# A nanobody against the PRC barrel domain of RimM

The target is the PRC barrel domain of ribosome maturation factor RimM from Thermobifida fusca.

Target sequence: PDEFHDHELIGLRVETVDGEAVGEVVDVLHHAQDMLVVSGEKGSEVLVPFVRELVPDVDTAAGRVVIDPPPGL

Starting nanobody, numbered sequentially along the chain: QVQLVESGGGLVRTGGSLRLSCAASGSIDSGYLFKWYRQAPGLQREWIATIFSSGRAHYASSVEGRFTGSRENEETVYLYLNNLEPEDTAVYYCEVRNIYNGVSYWGQGTQVTVSS

This is the structural model for those sequences.
Amino acid sequence: PDEFHDHELIGLRVETVDGEAVGEVVDVLHHAQDMLVVSGEKGSEVLVPFVRELVPDVDTAAGRVVIDPPPGL
Amino acid sequence: QVQLVESGGGLVRTGGSLRLSCAASGSIDSGYLFKWYRQAPGLQREWIATIFSSGRAHYASSVEGRFTGSRENEETVYLYLNNLEPEDTAVYYCEVRNIYNGVSYWGQGTQVTVSS
């Protein structure tokens, strides 16, 4: 995360741009690119690359991250 | 190759507590998660907890508030089972999964039996 420390992102709720709930950020991985680990329902996990195109908004005051997954993911 | 060993199961009375452990042998790094499952006779295996490399843990609603997961180090996790009820009787399994490629390794399971 270029503008955020990992601990500022962990715990934020994750929604799509349409307002659909996805889950919660539970980890940030720093390998080939920065990745948000999002934990959803029933023990599911989704990796979201932490780039502006896929994560257009991060609002730590509101406790929210907005993602914009491409159609047909 | 990763091998997992669960331990800590046993017989306990209702209201009792147990600590399960899952120890991985082999190379494990921050790209691996630990997951706990249980399977009671005649039922499907149920996810109950995930422990992330961050140390954060998430739980199924059926156990939240009673079970606590913790990570001792990169290769070992615990699951503290508190306020046990007969419905918690099951074989408890540990899975470690590489989050990037989805490859999983499983332990043999450890039996937990809760008597009334």
């Amino acid at each position: 995360p270029d503008e955020f420390h990992d601990h500022e992102l962990i715990g934020l709720r994750v929604e799509t741009v349409d307002g659909e709930a996805v889950g919660e950020v539970v980890d940030v991985l720093h390998h080939a690119q920065d990745m948000l680990v999002v934990s959803g329902e029933k023990g599911s996990e989704v990796l979201v690359p932490f780039v502006r195109e896929l994560v257009p908004d991060v609002d730590t005051a509101a406790g929210r991250v907005v993602i914009d997954p491409p159609p047909g993911l | 190759q990763v091998q997992l060993v669960e331990s800590g199961g046993g017989l306990v009375r209702t209201g009792g507590s147990l600590r399960l452990s899952c120890a991985a042998s082999g190379s494990i790094d921050s790209g691996y998660l630990f997951k706990w499952y249980r399977q009671a006779p005649g039922l499907q295996r149920e996810w109950i907890a995930t422990i992330f490399s961050s140390g954060r843990a998430h739980y199924a609603s059926s156990v939240e508030g009673r079970f606590t997961g913790s990570r001792e180090n990169e290769e070992t996790v615990y699951l503290y089972l508190n306020n046990l009820e007969p419905e918690d009787t099951a074989v408890y399994y540990c899975e470690v999964r590489n989050i990037y490629n989805g490859v999983s390794y499983w332990g043999q399971g450890t039996q937990v039996t809760v008597s009334s």

All structures and changes in binding described here are computed predictions, and none has been confirmed by measurement.

## Trial 1: S30D/S53G

In the starting binder, our first reference, S30 in CDR1 grazes target L29, and S53 in CDR2 hydrogen-bonds to target D27. If we introduce S30D/S53G, we see tighter predicted binding, and this design becomes the reference. D30 gains a hydrogen bond to target H31, while G53 still reaches target D27 through its backbone. A carboxylate suits a histidine partner and may explain the gain, although neither substitution is tested alone.

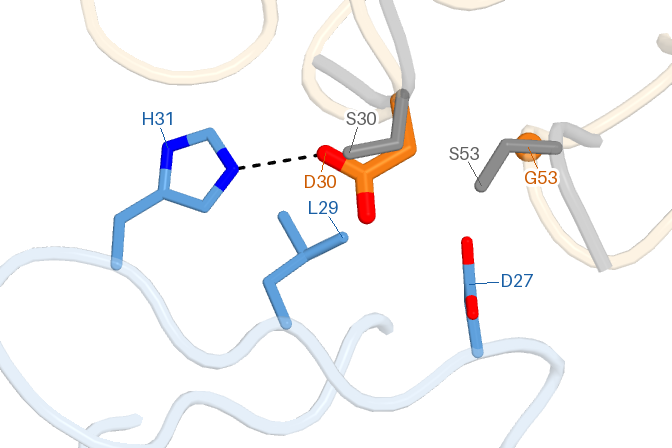
S30D/S53G beside target D27, L29 and H31, with old side chains in gray, new ones in orange and target residues in blue. Throughout, dashed lines are the polar contacts of just the one model drawn; the text follows the consensus of the predictions, so the two can differ.

## Trial 2: L33K/I99L

L33 in CDR1 rests against target E45, and I99 in CDR3 against target V37 and L47. Evaluated for its predicted effect on binding, L33K/I99L is unfavorable, and the reference stands. K33 forms a salt bridge with target E45, but binder K35 loses its own bridge to that residue and its hydrogen bond to the target G43 backbone. The new lysine seems merely to displace an existing partner. L99, meanwhile, exchanges target L47 for L29.

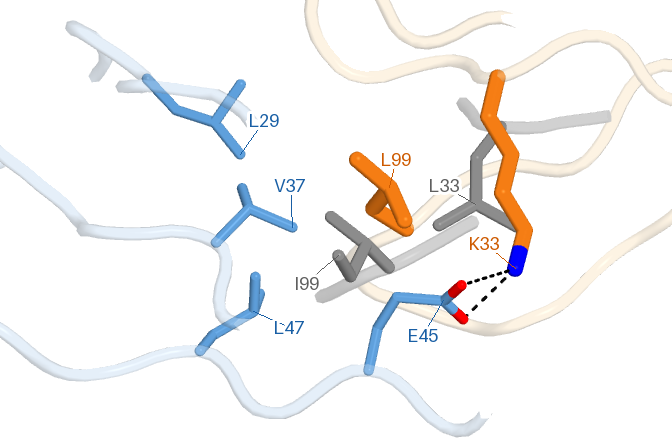
L33K/I99L with target L29, V37, E45 and L47.

## Trial 3: D30S/F52T/S54N/Y100F

D30 bonds to target H31. In CDR2, F52 covers target V26, V37, S39 and E45, and S54 bonds to target D27 and the V26 backbone. Y100 in CDR3 lies against target L29, H31 and L47. Assuming the binder acquires D30S/F52T/S54N/Y100F, the complex is expected to be less stable, so the reference stays.

F100 keeps the tyrosine's contacts, and T52 and N54 both bond to target D27. However, the bond to target H31 disappears, and binder R56 moves its salt bridge from target E24 to D27. The added polar contacts apparently do not repay these losses.

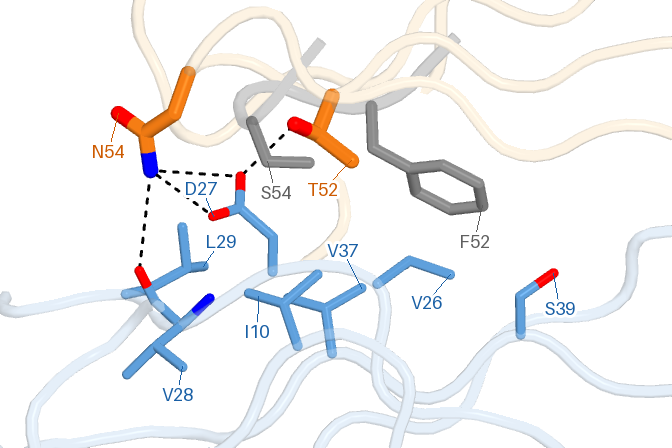
F52T and S54N near target V26, D27, V28 and V37.

## Trial 4: F52V/S54Q/R56S/I99T

F52, S54 and R56 all meet target V26, with R56 also touching target I10 and pairing with E24. I99 sits on target V37 and L47. With F52V/S54Q/R56S/I99T, we see far looser predicted binding and keep the reference. No reliable bound arrangement emerges, so contacts cannot explain the result. Shrinking three side chains at once plausibly removes too much interface.

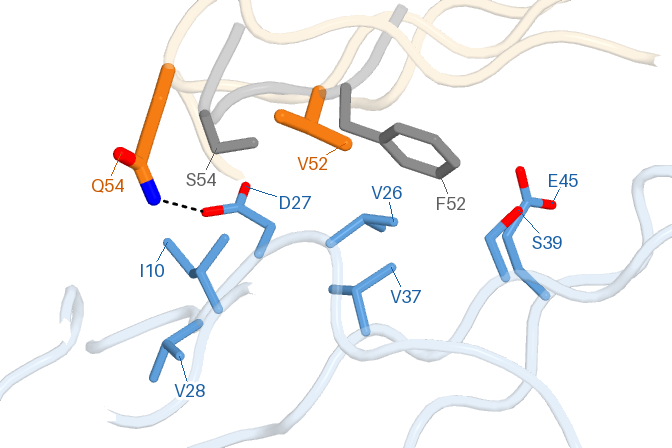
F52V and S54Q near target V26, D27, V37 and S39.

## Trial 5: D29Y/Y100S

Binder D29 in CDR1 only brushes target H31, whereas Y100 contacts target L29, H31 and L47. The computed call on D29Y/Y100S is unfavorable, and neither is kept. Y29 settles against target H31, but S100 retains only a faint contact with target L47. Serine is probably too small to cover this largely nonpolar patch.

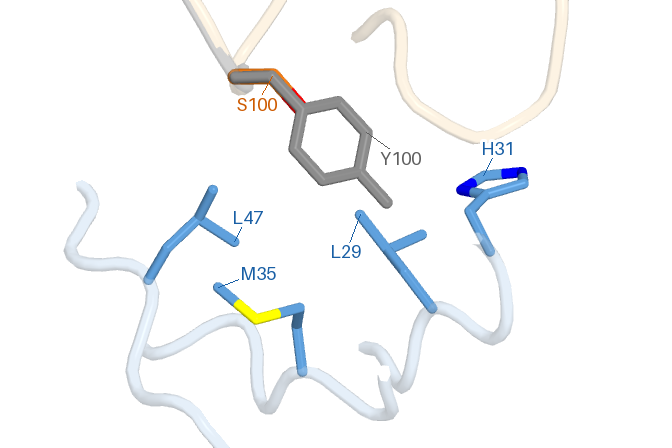
Y100S with target L29, H31, M35 and L47.

## Trial 6: F52T/I99G/Y100F

F52 and I99 share target V37, while I99 and Y100 share target L47. Should the binder acquire F52T/I99G/Y100F, the modelled complex becomes less stable, leaving the reference unchanged. T52 bonds to target D27, G99 scarcely reaches target L47, and F100 moves to target M35. Binder R56 also loses its salt bridge. Removing the isoleucine side chain may deprive CDR3 of the support that positions its ring.

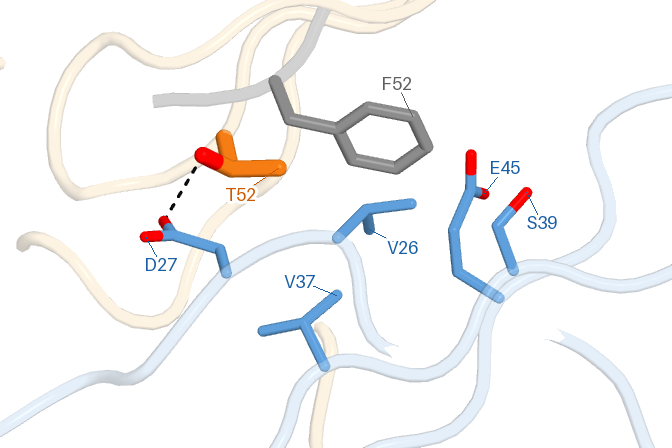
F52T with target V26, D27, V37, S39 and E45.

## Trial 7: G31N/F52V/R97K/I99K

Binder G31 in CDR1 skims target L29 and H31, and R97 in CDR3 pairs with target E45. F52 and I99 both cover target V37. Introducing G31N/F52V/R97K/I99K gives looser predicted binding, and the reference holds.

K97 preserves the salt bridge and K99 adds one to target D27, but N31 makes no lasting contact and V52 touches only target V26. The binder shifts, breaking hydrogen bonds made by its D30 and S54. An extra charge pair seems a poor exchange for these bonds and the nonpolar packing.

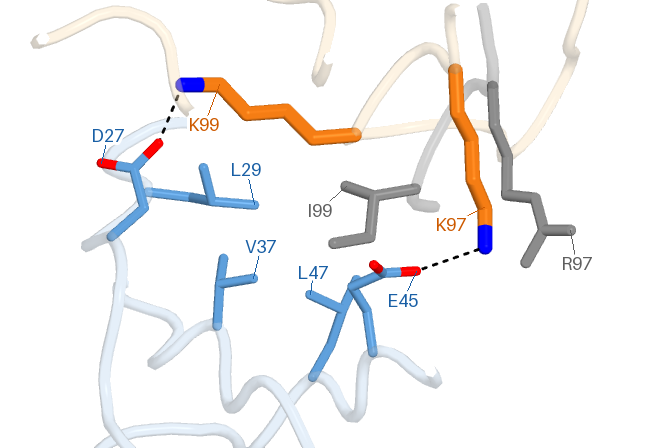
R97K and I99K with target D27, L29, V37, E45 and L47.

## Trial 8: F52T/G53S/R56Y/N98D

F52 spans target V26, V37, S39 and E45, and the G53 backbone bonds to target D27. R56 touches target I10 and V26 and pairs with E24, while N98 in CDR3 has no steady partner. The predicted effect of F52T/G53S/R56Y/N98D on binding is favorable, making this the new reference.

Y56 lies across target I10, G11, E24 and V26 and hydrogen-bonds to E24. T52 packs against target V26 and D27, S53 bonds to target D27, and D98 remains without a partner. Binder R97 and I99 gain packing against target E45, although S54 loses its bonds. Tyrosine plausibly suits this site by covering nonpolar surface while still satisfying the carboxylate, but the credit belongs to the whole set.

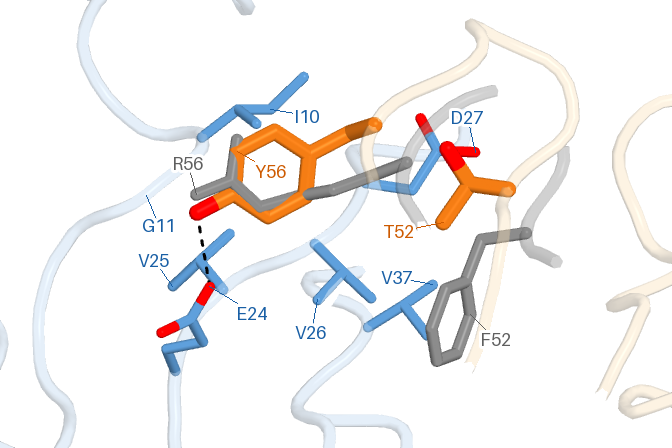
R56Y and F52T near target I10, G11, E24, V26 and D27.

## Trial 9: S53A/Y56S

S53 bonds to target D27, and Y56 covers the patch from target I10 to V26. If the binder takes on S53A/Y56S, the complex is predicted to be less stable, and both are dropped. A53 has no hydroxyl and hardly meets target D27. S56 finds a hydrogen bond to the target V26 backbone, which is unlikely to replace the ring's broad contact.

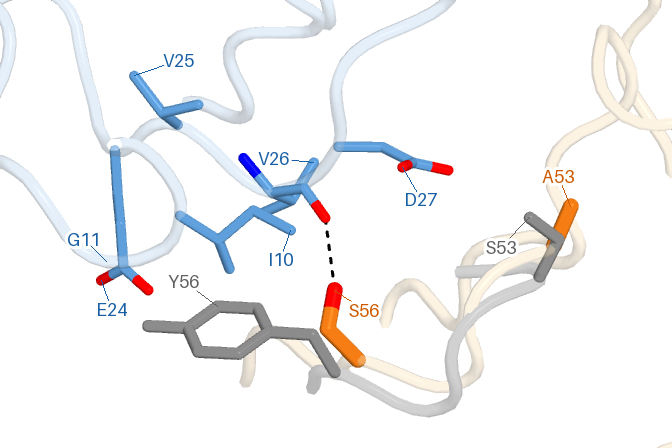
S53A/Y56S near target I10, E24, V26 and D27.

## Trial 10: T52Q/Y59N/R97M/Y100H

T52 contacts target V26 and D27, R97 pairs with target E45, and Y100 covers target L29, H31 and L47. Y59 in CDR2 has no regular contact. With T52Q/Y59N/R97M/Y100H, we see much looser predicted binding, so the reference remains. The binder cannot be placed with confidence. Methionine cannot form a salt bridge and histidine offers a smaller, more polar ring, but the cause is unresolved.

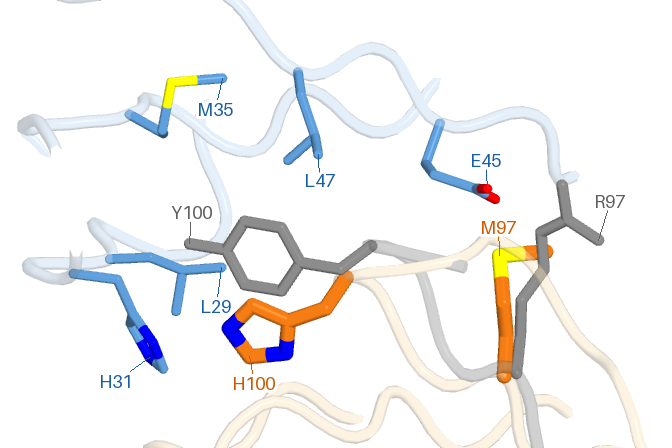
Y100H and R97M, laid onto the reference pose, near target L29, H31, E45 and L47.

## Trial 11: D30K/Y56H/H58Y/Y100S

D30 and Y100 both contact target L29 and H31. Y56 and its CDR2 neighbor H58 share target E24 and V26, and H58 also bonds to the side chain and backbone of target S39. D30K/Y56H/H58Y/Y100S is computed to be strongly unfavorable and is discarded. There is no dependable pose to inspect, though reversing a charge while altering three rings may disturb both ends of the interface.

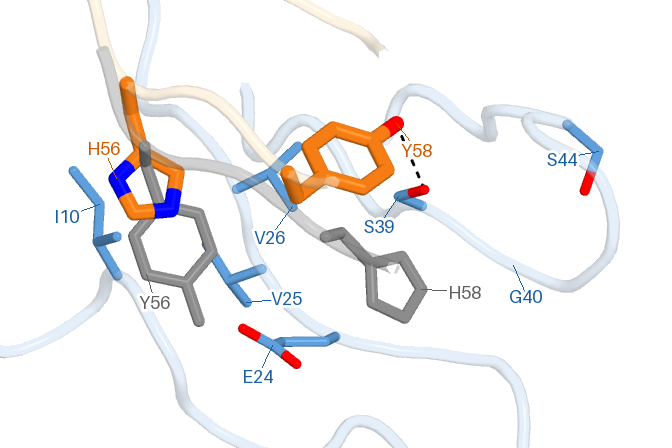
H58Y and Y56H near target I10, E24, V26 and S39.

## Trial 12: D30E/L33H

D30 touches target L29 and bonds to H31, while L33 rests on target E45. Assuming the binder acquires D30E/L33H, the modelled complex is less stable, and the reference is retained. E30 keeps the bond but leaves target L29, and H33 bonds to target D27 and E45. Binder R97 and I99 no longer pack against target E45, nor H58 against target E24. As in trial 2, a polar residue at position 33 may gain its contacts at its neighbors' expense.

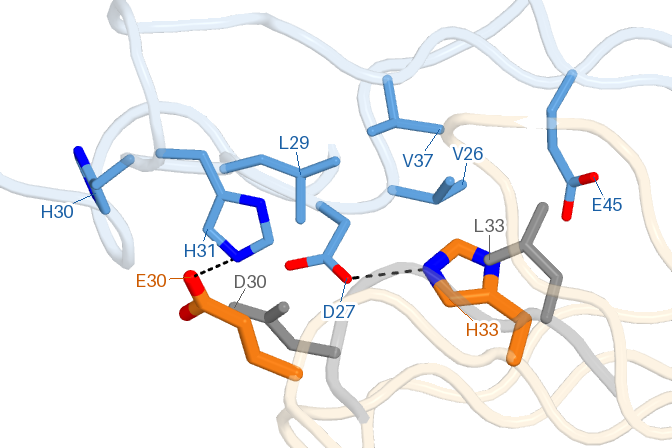
D30E/L33H near target D27, L29, H31 and E45.

## Trial 13: S54G/A57V/Y100F

S54 now only grazes target V26 and D27, and A57 in CDR2 has no steady contact. Y100 lies on target L29, H31 and L47. If we introduce S54G/A57V/Y100F, predicted binding tightens, and this design becomes the reference.

F100 keeps the same partners, suggesting that the hydroxyl is dispensable. G54 and V57 make no persistent contacts, and binder S53 loses its bond to target D27. The contacts therefore do not explain the gain, and Y100F also appeared in two unfavorable sets.

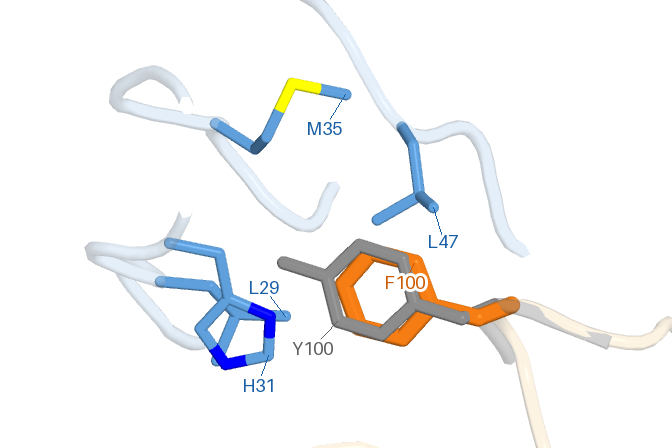
Y100F with target L29, H31, M35 and L47.

## Trial 14: T52L/I99M/F100Y

T52 meets target V26 and D27, I99 contacts target V37, E45 and L47, and F100 covers target L29, H31 and L47. The predicted verdict on T52L/I99M/F100Y is strongly unfavorable, so none is adopted. No convincing pose is found. Since tyrosine served at position 100 in earlier references, the altered shapes at 52 and 99 are the likelier suspects.

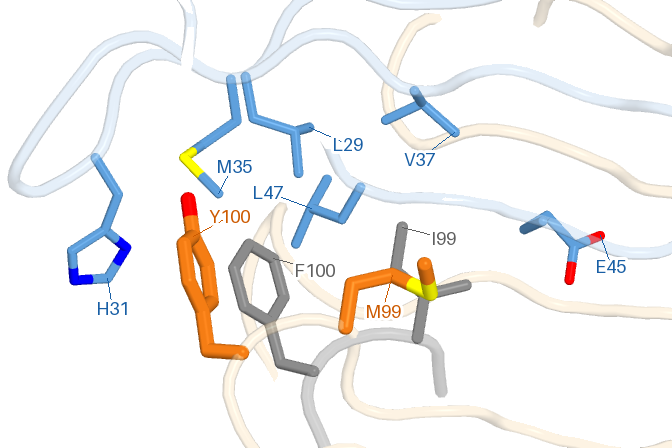
I99M and F100Y near target L29, H31, V37 and L47.

## Trial 15: Y56N/R97K/I99Y

Y56 packs around target V26 and bonds to E24, R97 pairs with target E45, and I99 sits on target V37, E45 and L47. Given Y56N/R97K/I99Y, the complex is expected to be far less stable, and the reference stands. The placement is too uncertain to yield contacts. Asparagine may cover too little at 56, while tyrosine may crowd the space at 99.

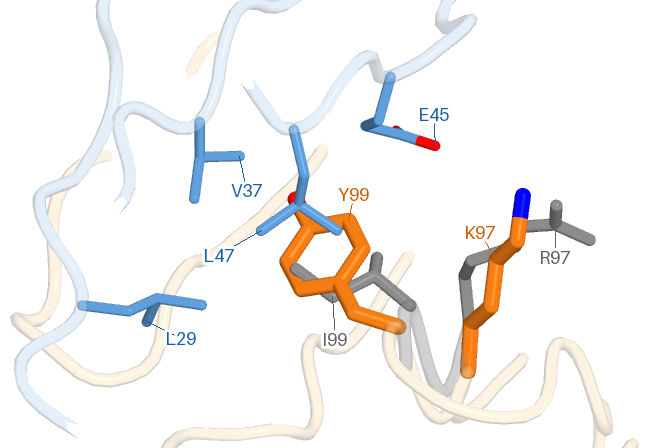
I99Y and R97K with target L29, V37, E45 and L47.

## Trial 16: K35L/Y56N/H58G

Binder K35 pairs with target E45 and bonds to the G43 backbone. Y56 and H58 together cover target I10, G11, E24, V26, S39 and G40. Introducing K35L/Y56N/H58G gives far looser predicted binding, and the reference is unchanged. No trustworthy complex emerges, perhaps because two rings and a charged anchor are removed together.

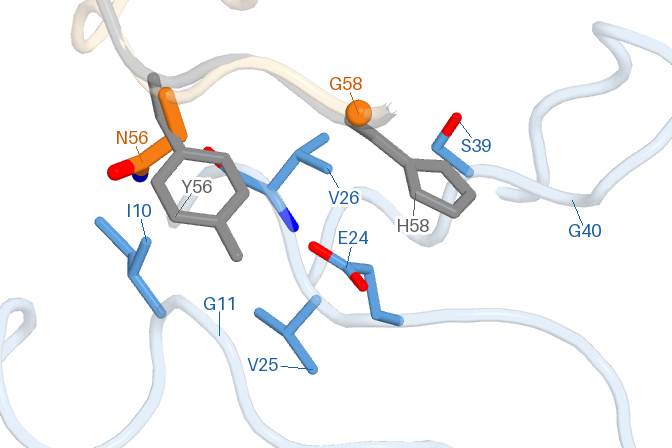
Y56N and H58G, laid onto the reference pose, near target I10, E24, V26 and S39.

## The resulting design

The best design is that of trial 13, which carries S30D/F52T/S54G/R56Y/A57V/N98D/Y100F, with position 53 back at serine. It has a confidently modelled interface and is predicted to bind far better than the start.

Final sequence: QVQLVESGGGLVRTGGSLRLSCAASGSIDDGYLFKWYRQAPGLQREWIATITSGGYVHYASSVEGRFTGSRENEETVYLYLNNLEPEDTAVYYCEVRDIFNGVSYWGQGTQVTVSS

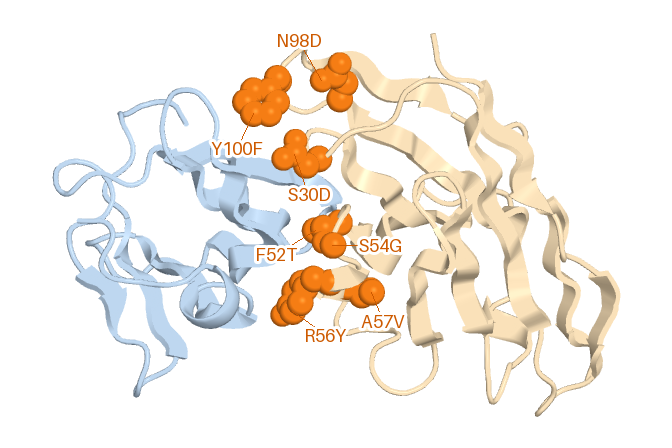
The final complex, with the target in pale blue, the binder in pale orange and side chains that differ from the start as orange spheres.

## What the target asks of a binder

The predictions favor rings over the target's nonpolar patches, with polar partners at their edges. In CDR2, Y56 covers target I10 and V26 and bonds to E24, H58 bonds to target S39, and the compact T52 fits against target V26 and D27, though threonine gave a gain only alongside Y56. In CDR3, they favor isoleucine at 99 over target V37 and L47, and phenylalanine or tyrosine at 100 over target L29, H31 and L47.

Target E45 is best served by the positive binder residues K35 and R97, with nonpolar L33 alongside. A short acidic side chain at binder position 30 suits target H31, and framework W47 rests on the target's E41 to G43 loop.

The predictions disfavor small residues at 56 or 100, polar residues at 33, and every tested replacement of I99. Because substitutions always came in groups, these preferences are inferences. Across the trials, a new hydrogen bond or salt bridge seldom appears to compensate for lost packing.